Nanobody changes at the surface of a Psychrobacter helix-turn-helix protein

The surface this nanobody covered was made of helices and a short loop, mixing hydrophobic side chains, basic residues and exposed backbone. It belonged to a helix-turn-helix domain-containing protein from Psychrobacter piechaudii. Every structure and binding effect described here was computed rather than measured.

Target: MPKKTPRNHKLTDHDFLQLSKTEGKARARIRLLMMHQLSQGHPIATVAENFGYNPRSVYTIRRKYWLHGITSVYDAAGRGRKSLLAEK

Starting binder: QVQLVESGGGLVQAGGSLRLSCAASGSPSSVLPQGWYRQAPGKQREVVATSPLEGIPWYADSVKGRFTISRDNDKNTVDLQMNNLKPEDTADYYCRAITLDKKTRLQPYWGQGTQVTVSS

Predicted complex (target, then binder):
């Protein structure tokens, strides 16, 4: 069995634009589009402005992808919204 | 076709309040209003406030504590509550949205602007 995947997931590992086209949840789709712009070499500040996010939030999204790969783009999108609603 | 409808501008005395509203046509899955920008005469357009779908809003230092941005995803709106207005807040205020249409590239869209004039 292969060993666990390395914690250095590259922006070239996925076609984020293509993945965004089949994603219906707005937060996940936005994150995929952000990852697409990052993969094209756009600076974090530019990406943050384009989507109306705090630059720190874009940095965090990119870092989680670097550590955990593509699942972080889908998993974290729901968690943020859930946190606001399920504060209990 | 994306349309942004801005409202709420006008003339107000210093210390007063205004609420700007921006409604985007289309579904939230294809058009996302993201924030408010402003441009005073002779100056470059600057960001005032943005409302992300996740995380906290972003505010320019000059408006922190006085302006509050809010989002209503059901109405696909982004509103800017402006309190304790100052003459230096006088500007054309623009709503900015982005398209999320799966068939088009991400593109920014701007409203036509609404004038805010703060008299001393």
């Amino acid at each position: 069995m292969p060993k666990k995947t390395p914690r250095n997931h590259k922006l070239t590992d996925h076609d984020f634009l293509q993945l965004s086209k089949t994603e219906g949840k707005a937060r996940a789709r936005i994150r995929l589009l952000m990852m697409h712009q990052l993969s094209q070499g756009h600076p974090i500040a530019t990406v943050a402005e384009n989507f109306g996010y705090n630059p720190r939030s874009v940095y965090t999204i990119r870092r989680k992808y670097w550590l955990h790969g593509i699942t972080s783009v889908y998993d974290a999108a729901g968690r943020g919204r859930k946190s606001l609603l399920a504060e209990k | 076709q994306v349309q942004l409808v801005e409202s709420g501008g006008g003339l107000v005395q210093a210390g007063g309040s205004l609420r700007l509203s921006c409604a985007a046509s289309g579904s939230p899955s294809s058009v996302l209003p993201q924030g408010w920008y402003r441009q005073a005469p002779g100056k470059q357009r600057e960001v005032v406030a943005t409302s992300p779908l996740e995380g906290i809003p972003w505010y320019a230092d000059s408006v922190k504590g006085r302006f509050t941005i809010s989002r209503d995803n059901d109405k696909n709106t982004v509103d800017l509550q402006m309190n304790n207005l100052k003459p230096e807040d006088t500007a054309d205020y623009y709503c900015r949205a982005i398209t999320l249409d799966k068939k088009t590239r991400l593109q920014p869209y701007w409203g036509q602007g609404t004038q805010v004039t703060v008299s001393s």

Numbering runs sequentially along each chain, not by an antibody scheme. Initially, CDR2 lay against target residues A26, R27, I30, R31, G52 and Y53, while CDR3 reached K21, R29, I30 and E49 to F51. Each mutant was made from the baseline, meaning the best binder so far.

1. L53M/E54I changed two CDR2 residues. L53 had touched target A26, R27 and I30, while E54 formed a salt bridge with target R31 and a hydrogen bond with Y53. In predicted binding, the pair made the nanobody inferior to the baseline. No reliable pose emerged, but losing the charge pair was a plausible cause.

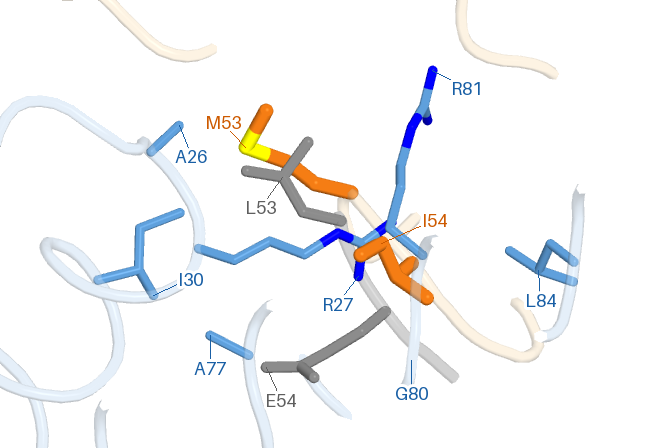
L53M/E54I overlaid on the earlier pose near target A26, R27 and I30, with old side chains gray, new ones orange and target residues blue. Each close-up shows one of several predicted models, with close polar atoms joined by dashes; some don't hold up in repeat predictions, and the text doesn't count them.

2. R96N/L100F altered CDR3, where R96 had hydrogen-bonded to the backbone of target E49 and N50, and L100 had contacted target R29 and I30. Versus the baseline, this mutant was predicted to be the weaker binder. Its placement was uncertain. Asparagine may have been too short, or phenylalanine too bulky.

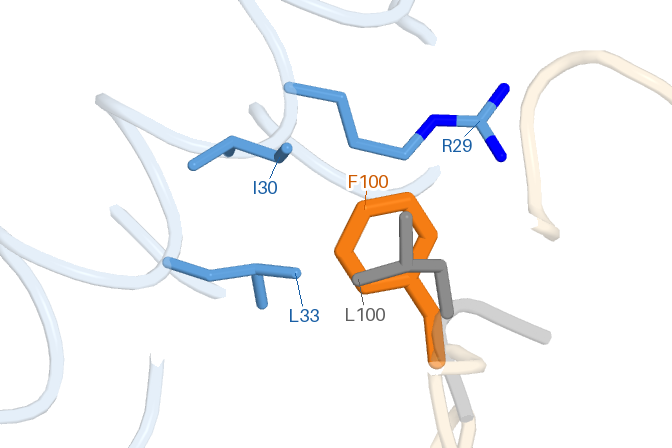
L100F beside target R29, I30 and L33.

3. T50D/K102L replaced a CDR2 threonine that hydrogen-bonded to the backbone of target G52 and a CDR3 lysine lying against target K21 and R29. With both introduced, computed affinity fell. The complex was poorly defined, though a carboxylate would probably sit badly against a backbone carbonyl.

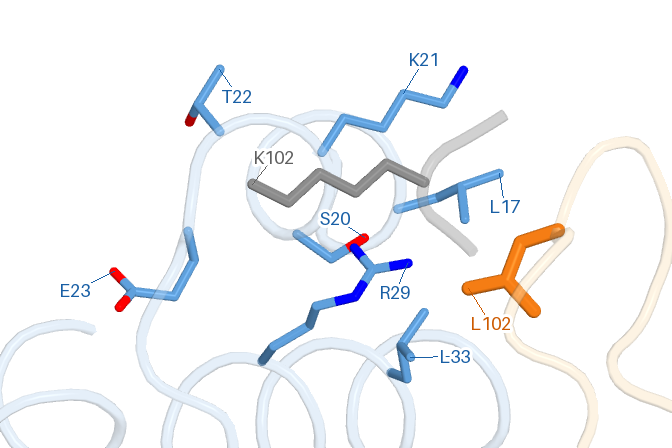
K102L overlaid on the earlier pose near target K21 and R29.

4. L53S alone shortened the leucine that rested on target A26, R27 and I30. Per the model, it probably lowered affinity. No dependable contacts could be read, but serine would offer this patch much less nonpolar surface.

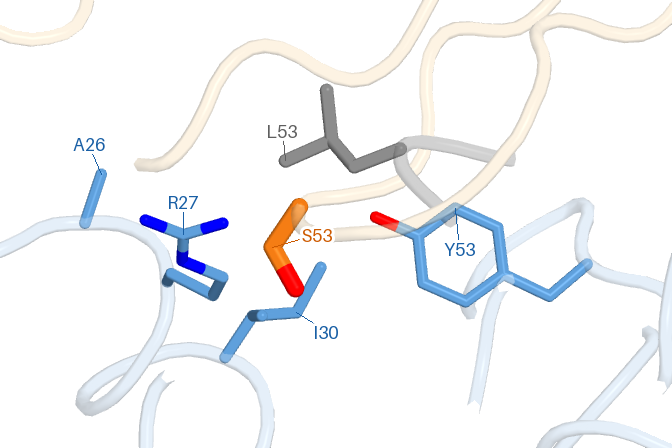
L53S with target A26, R27 and I30.

5. P52F/I98V changed a CDR2 proline against target Y53 and a CDR3 isoleucine against target F51. For binding, the mutant was expected to be inferior to the baseline. It found no clear pose. Phenylalanine may have crowded one target ring, or valine withdrawn from the other.

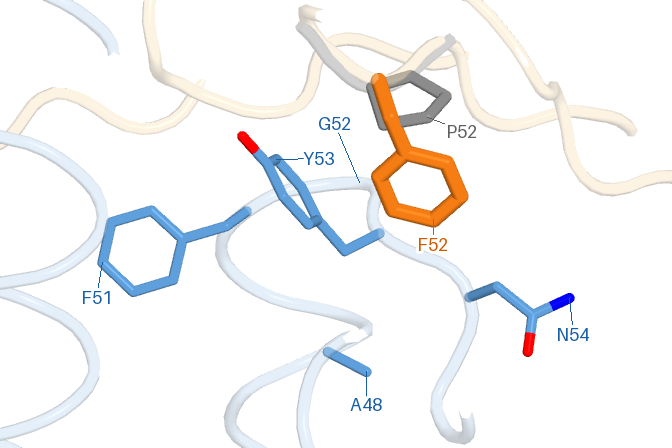
P52F overlaid on the earlier pose near target F51, G52 and Y53.

6. E54W put a large aromatic in place of the glutamate that engaged target R31 and Y53. Against the baseline, it was modelled as the weaker binder. The geometry was unresolved, but tryptophan cannot form the salt bridge, which likely contributed.

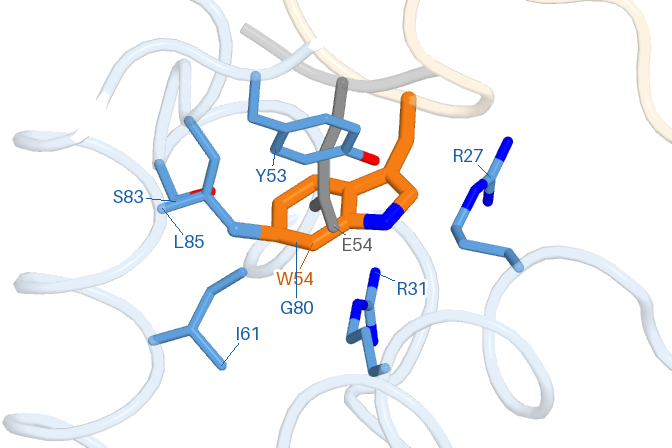
E54W among target R27, R31 and Y53.

7. L53D placed an acid where leucine had met target A26, R27 and I30. Predicted affinity dropped, and no convincing pose remained. Despite the nearby target arginines, this position seemed to prefer a hydrophobic side chain to a complementary charge.

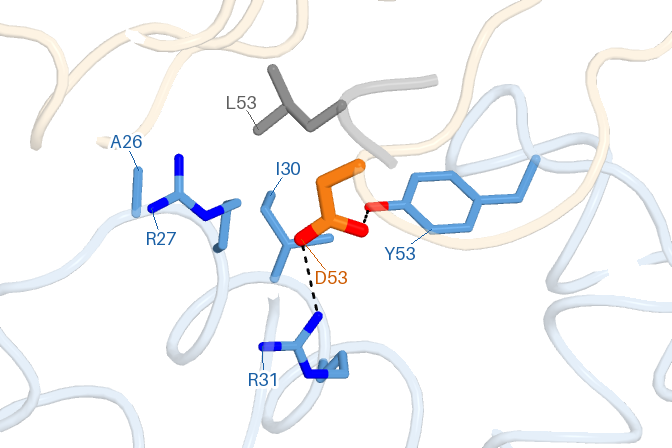
L53D near target R27, I30 and R31.

8. S51P/R96F replaced a CDR2 serine that grazed target G52 and the arginine bonded to the backbone of target E49 and N50. The model suggested that this lowered affinity, without settling on a placement. Phenylalanine cannot donate those hydrogen bonds, and proline may also have distorted CDR2.

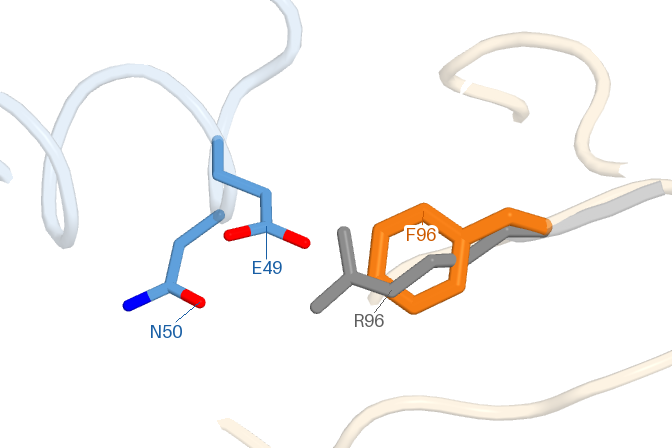
R96F overlaid on the earlier pose beside target E49 and N50.

9. E54L/R96T changed both the glutamate paired with target R31 and the arginine reaching target E49 and N50. In computed binding, the mutant was inferior to the baseline. Its contacts were uncertain, and lost polar bonds at either site could have been responsible.

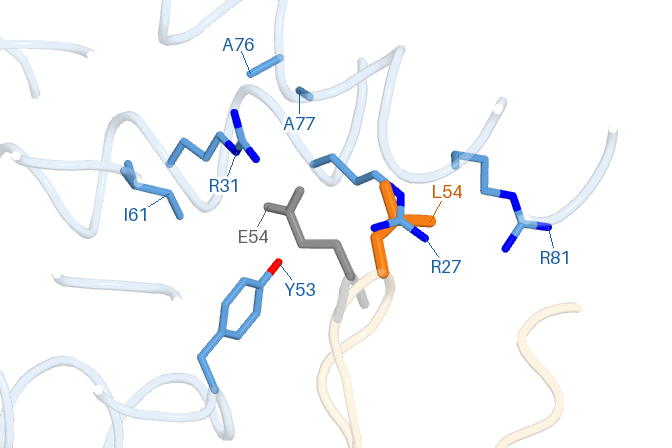
E54L overlaid on the earlier pose near target R27, R31 and Y53.

10. W58Y/K102G altered a CDR2 tryptophan that brushed target N54 and P55, along with the lysine against target K21 and R29. This mutant was predicted to bind about as well as the baseline and was not kept. The pose shifted: Y58 had no lasting contact, G102 skimmed target L17 and L33, and binder T104 and L106 gained contacts with target L17 and N50, respectively. Those gains may have offset the losses.

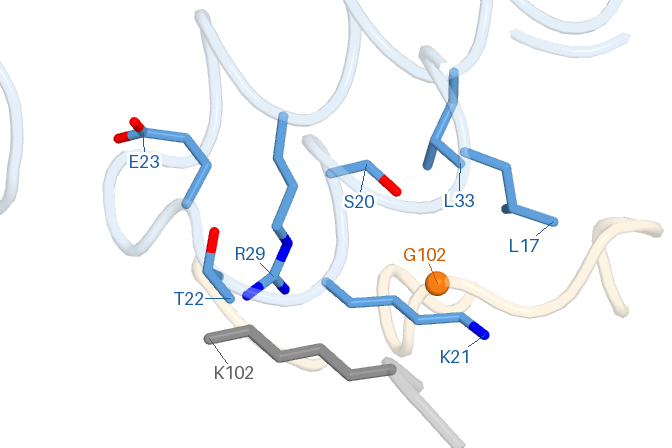
K102G with target L17, K21, R29 and L33.

11. P52M/K102N exchanged the proline on target Y53 and the lysine on target K21 and R29. With these changes, modelled affinity fell and the pose became unreliable. Since an earlier mutant had tolerated losing the lysine, the proline was the likelier culprit, although neither change was isolated.

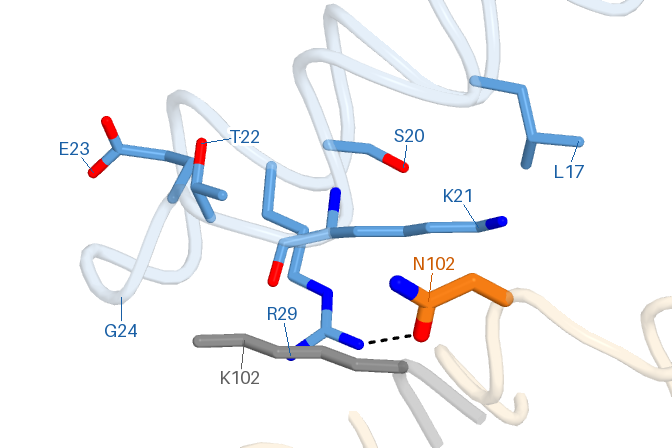
K102N near target S20, K21 and R29.

12. S51T/P52R changed the neighbors that lightly touched target G52 and rested on target Y53. Per the model, the pair probably reduced affinity. No trustworthy arrangement resulted. A long, charged arginine may have been a poor substitute for a compact ring near this basic surface.

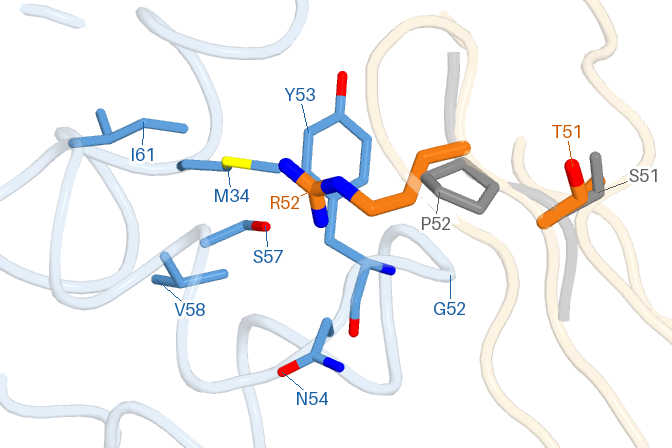
S51T/P52R overlaid on the earlier pose near target G52, Y53 and N54.

13. S51R/P52L varied the same two residues facing target G52 and Y53. Predicted binding was inferior to the baseline's, again with no clear pose. Every proline replacement so far had fared poorly, suggesting that its shape mattered, but each had come with a second change.

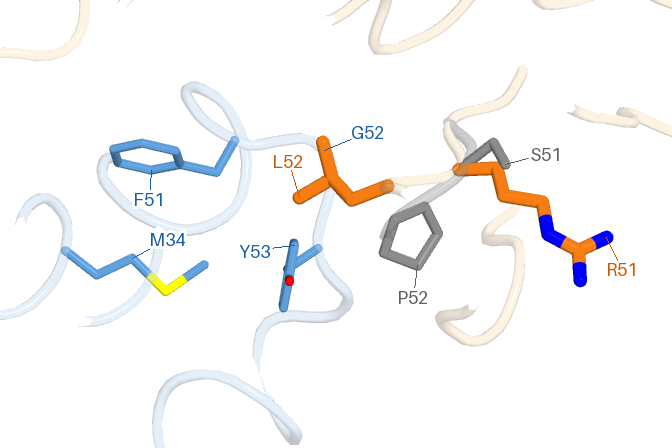
S51R/P52L overlaid on the earlier pose near target F51, G52 and Y53.

14. W58F/T104S replaced the tryptophan brushing target N54 and P55 and a CDR3 threonine with no consistent contact. Versus the baseline, this mutant was predicted to be the stronger binder, and it became the new baseline. F58 kept the light contacts, while S104 hydrogen-bonded to target S20 and lay against K21. Binder I56 gained packing with target N54, whereas L53 and K102 lost theirs with target R27 and K21, respectively. The new hydrogen bond may have helped, but the two changes could not be separated.

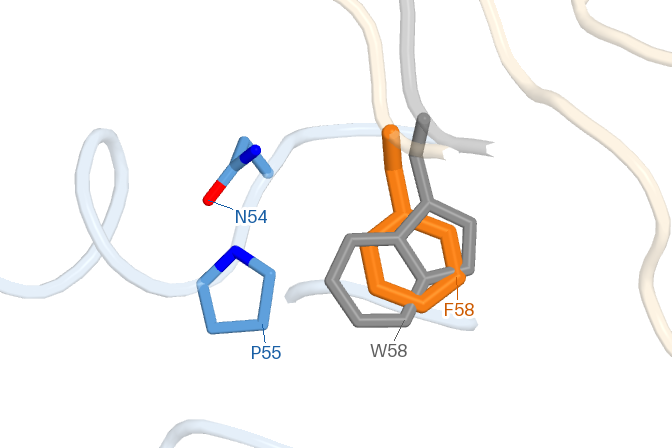
W58F beside target N54 and P55.

15. L53S was tried on this baseline, where leucine touched target A26 and I30 and made a backbone hydrogen bond with R27. Computed affinity fell sharply. No reliable pose was found, and the loss of hydrophobic bulk was again the likely reason.

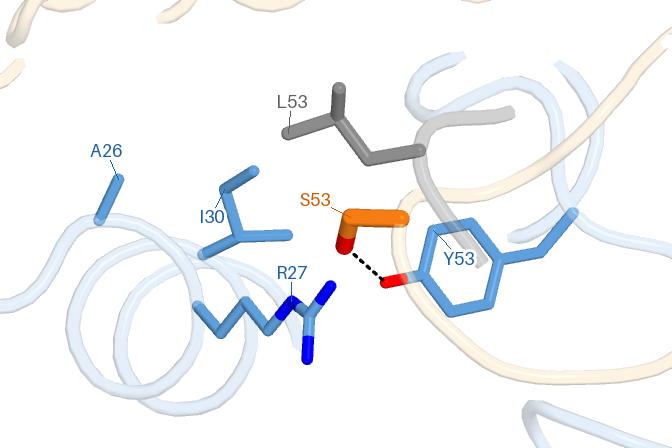
L53S near target A26, R27 and I30.

16. E54W was also repeated, replacing a glutamate that now lay against target R27 besides bonding to R31 and Y53. According to the model, it greatly lowered affinity. Its placement was undetermined, but added bulk apparently could not make up for the acid's polar bonds.

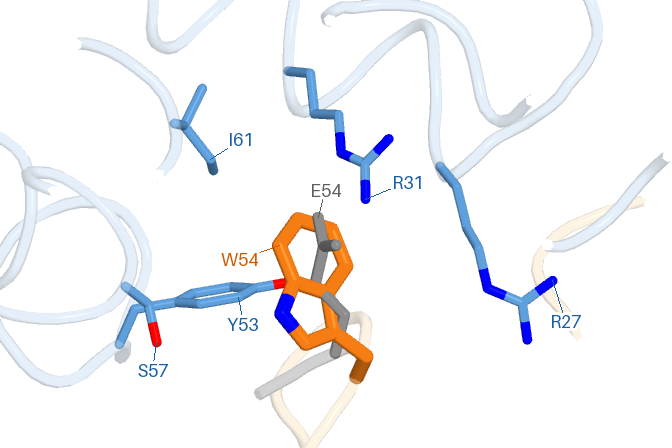
E54W with target R27, R31 and Y53.

17. S51N changed only the serine that grazed target G52. In predicted binding, it made the nanobody far superior to the baseline, and it was carried forward. N51 itself made no steady target contact. Binder P52 gained packing with target G52 and E54 with target R31, and I56 formed a backbone hydrogen bond with target S57. Meanwhile, L53 left target I30, and R96 lost its bond to target E49. Direct contact did not explain the gain; asparagine may have favored a better-fitting CDR2 conformation.

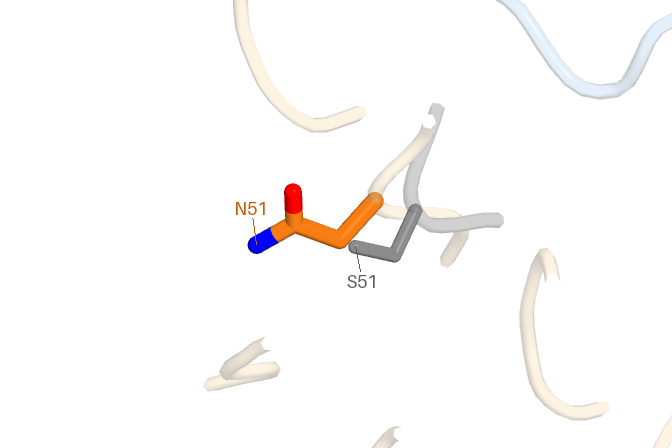
S51N, with no target residue close enough to be drawn.

18. F58N put a small amide in place of the ring that by now rested on target N54 and P55. Against the baseline, this mutant was predicted to be much the weaker binder and was dropped. N58 hydrogen-bonded to target N54, and the pose shifted, giving binder S29, L32 and L53 new contacts with target R29, I30 and R27, respectively. However, binder P52, E54 and I56 lost packing with target G52, R31 and N54. The ring had probably helped seat CDR2 in a way the hydrogen bond could not.

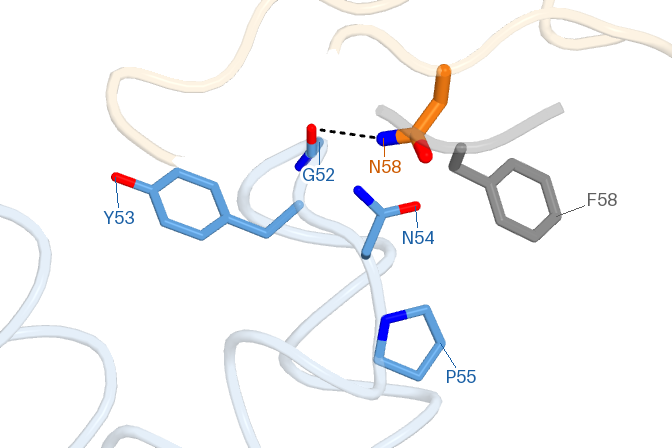
F58N beside target Y53, N54 and P55.

The best design overall was mutant 17, carrying S51N/W58F/T104S. It was predicted to bind far better than the start, with moderate confidence in the modelled interface.

Final binder: QVQLVESGGGLVQAGGSLRLSCAASGSPSSVLPQGWYRQAPGKQREVVATNPLEGIPFYADSVKGRFTISRDNDKNTVDLQMNNLKPEDTADYYCRAITLDKKSRLQPYWGQGTQVTVSS

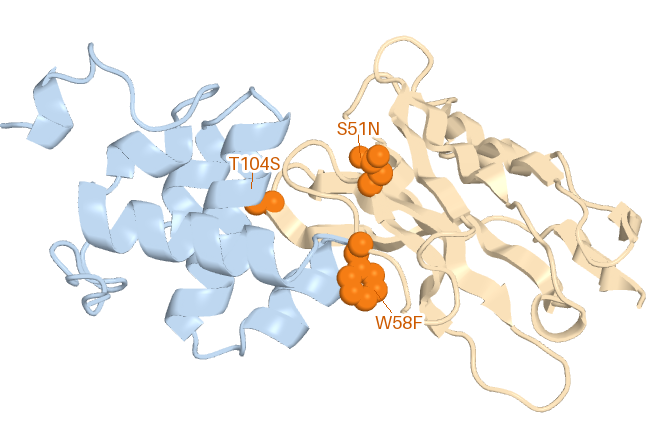
The whole final complex, with the target pale blue, the binder pale orange and side chains that differ from the start as orange spheres.

For this target, the predictions favored an interface built around CDR2: glutamate at binder position 54 to engage target R31 and Y53, leucine at 53 against target A26, and phenylalanine at 58 over target N54 and P55. Asparagine at 51 was strongly favored, apparently for an indirect effect on the loop.

With less certainty, because their changes came in pairs, the predictions also favored proline at 52 and hydrogen-bond donors elsewhere: T50 and R96 for the backbone of target G52 and N50, and S104 for target S20 and R29. Binder L100 and L106 supplied nonpolar contact with target L33 and F51. The predictions argued against small polar or acidic residues at 53, hydrophobic replacements at 54, and trading the ring at 58 for a small amide.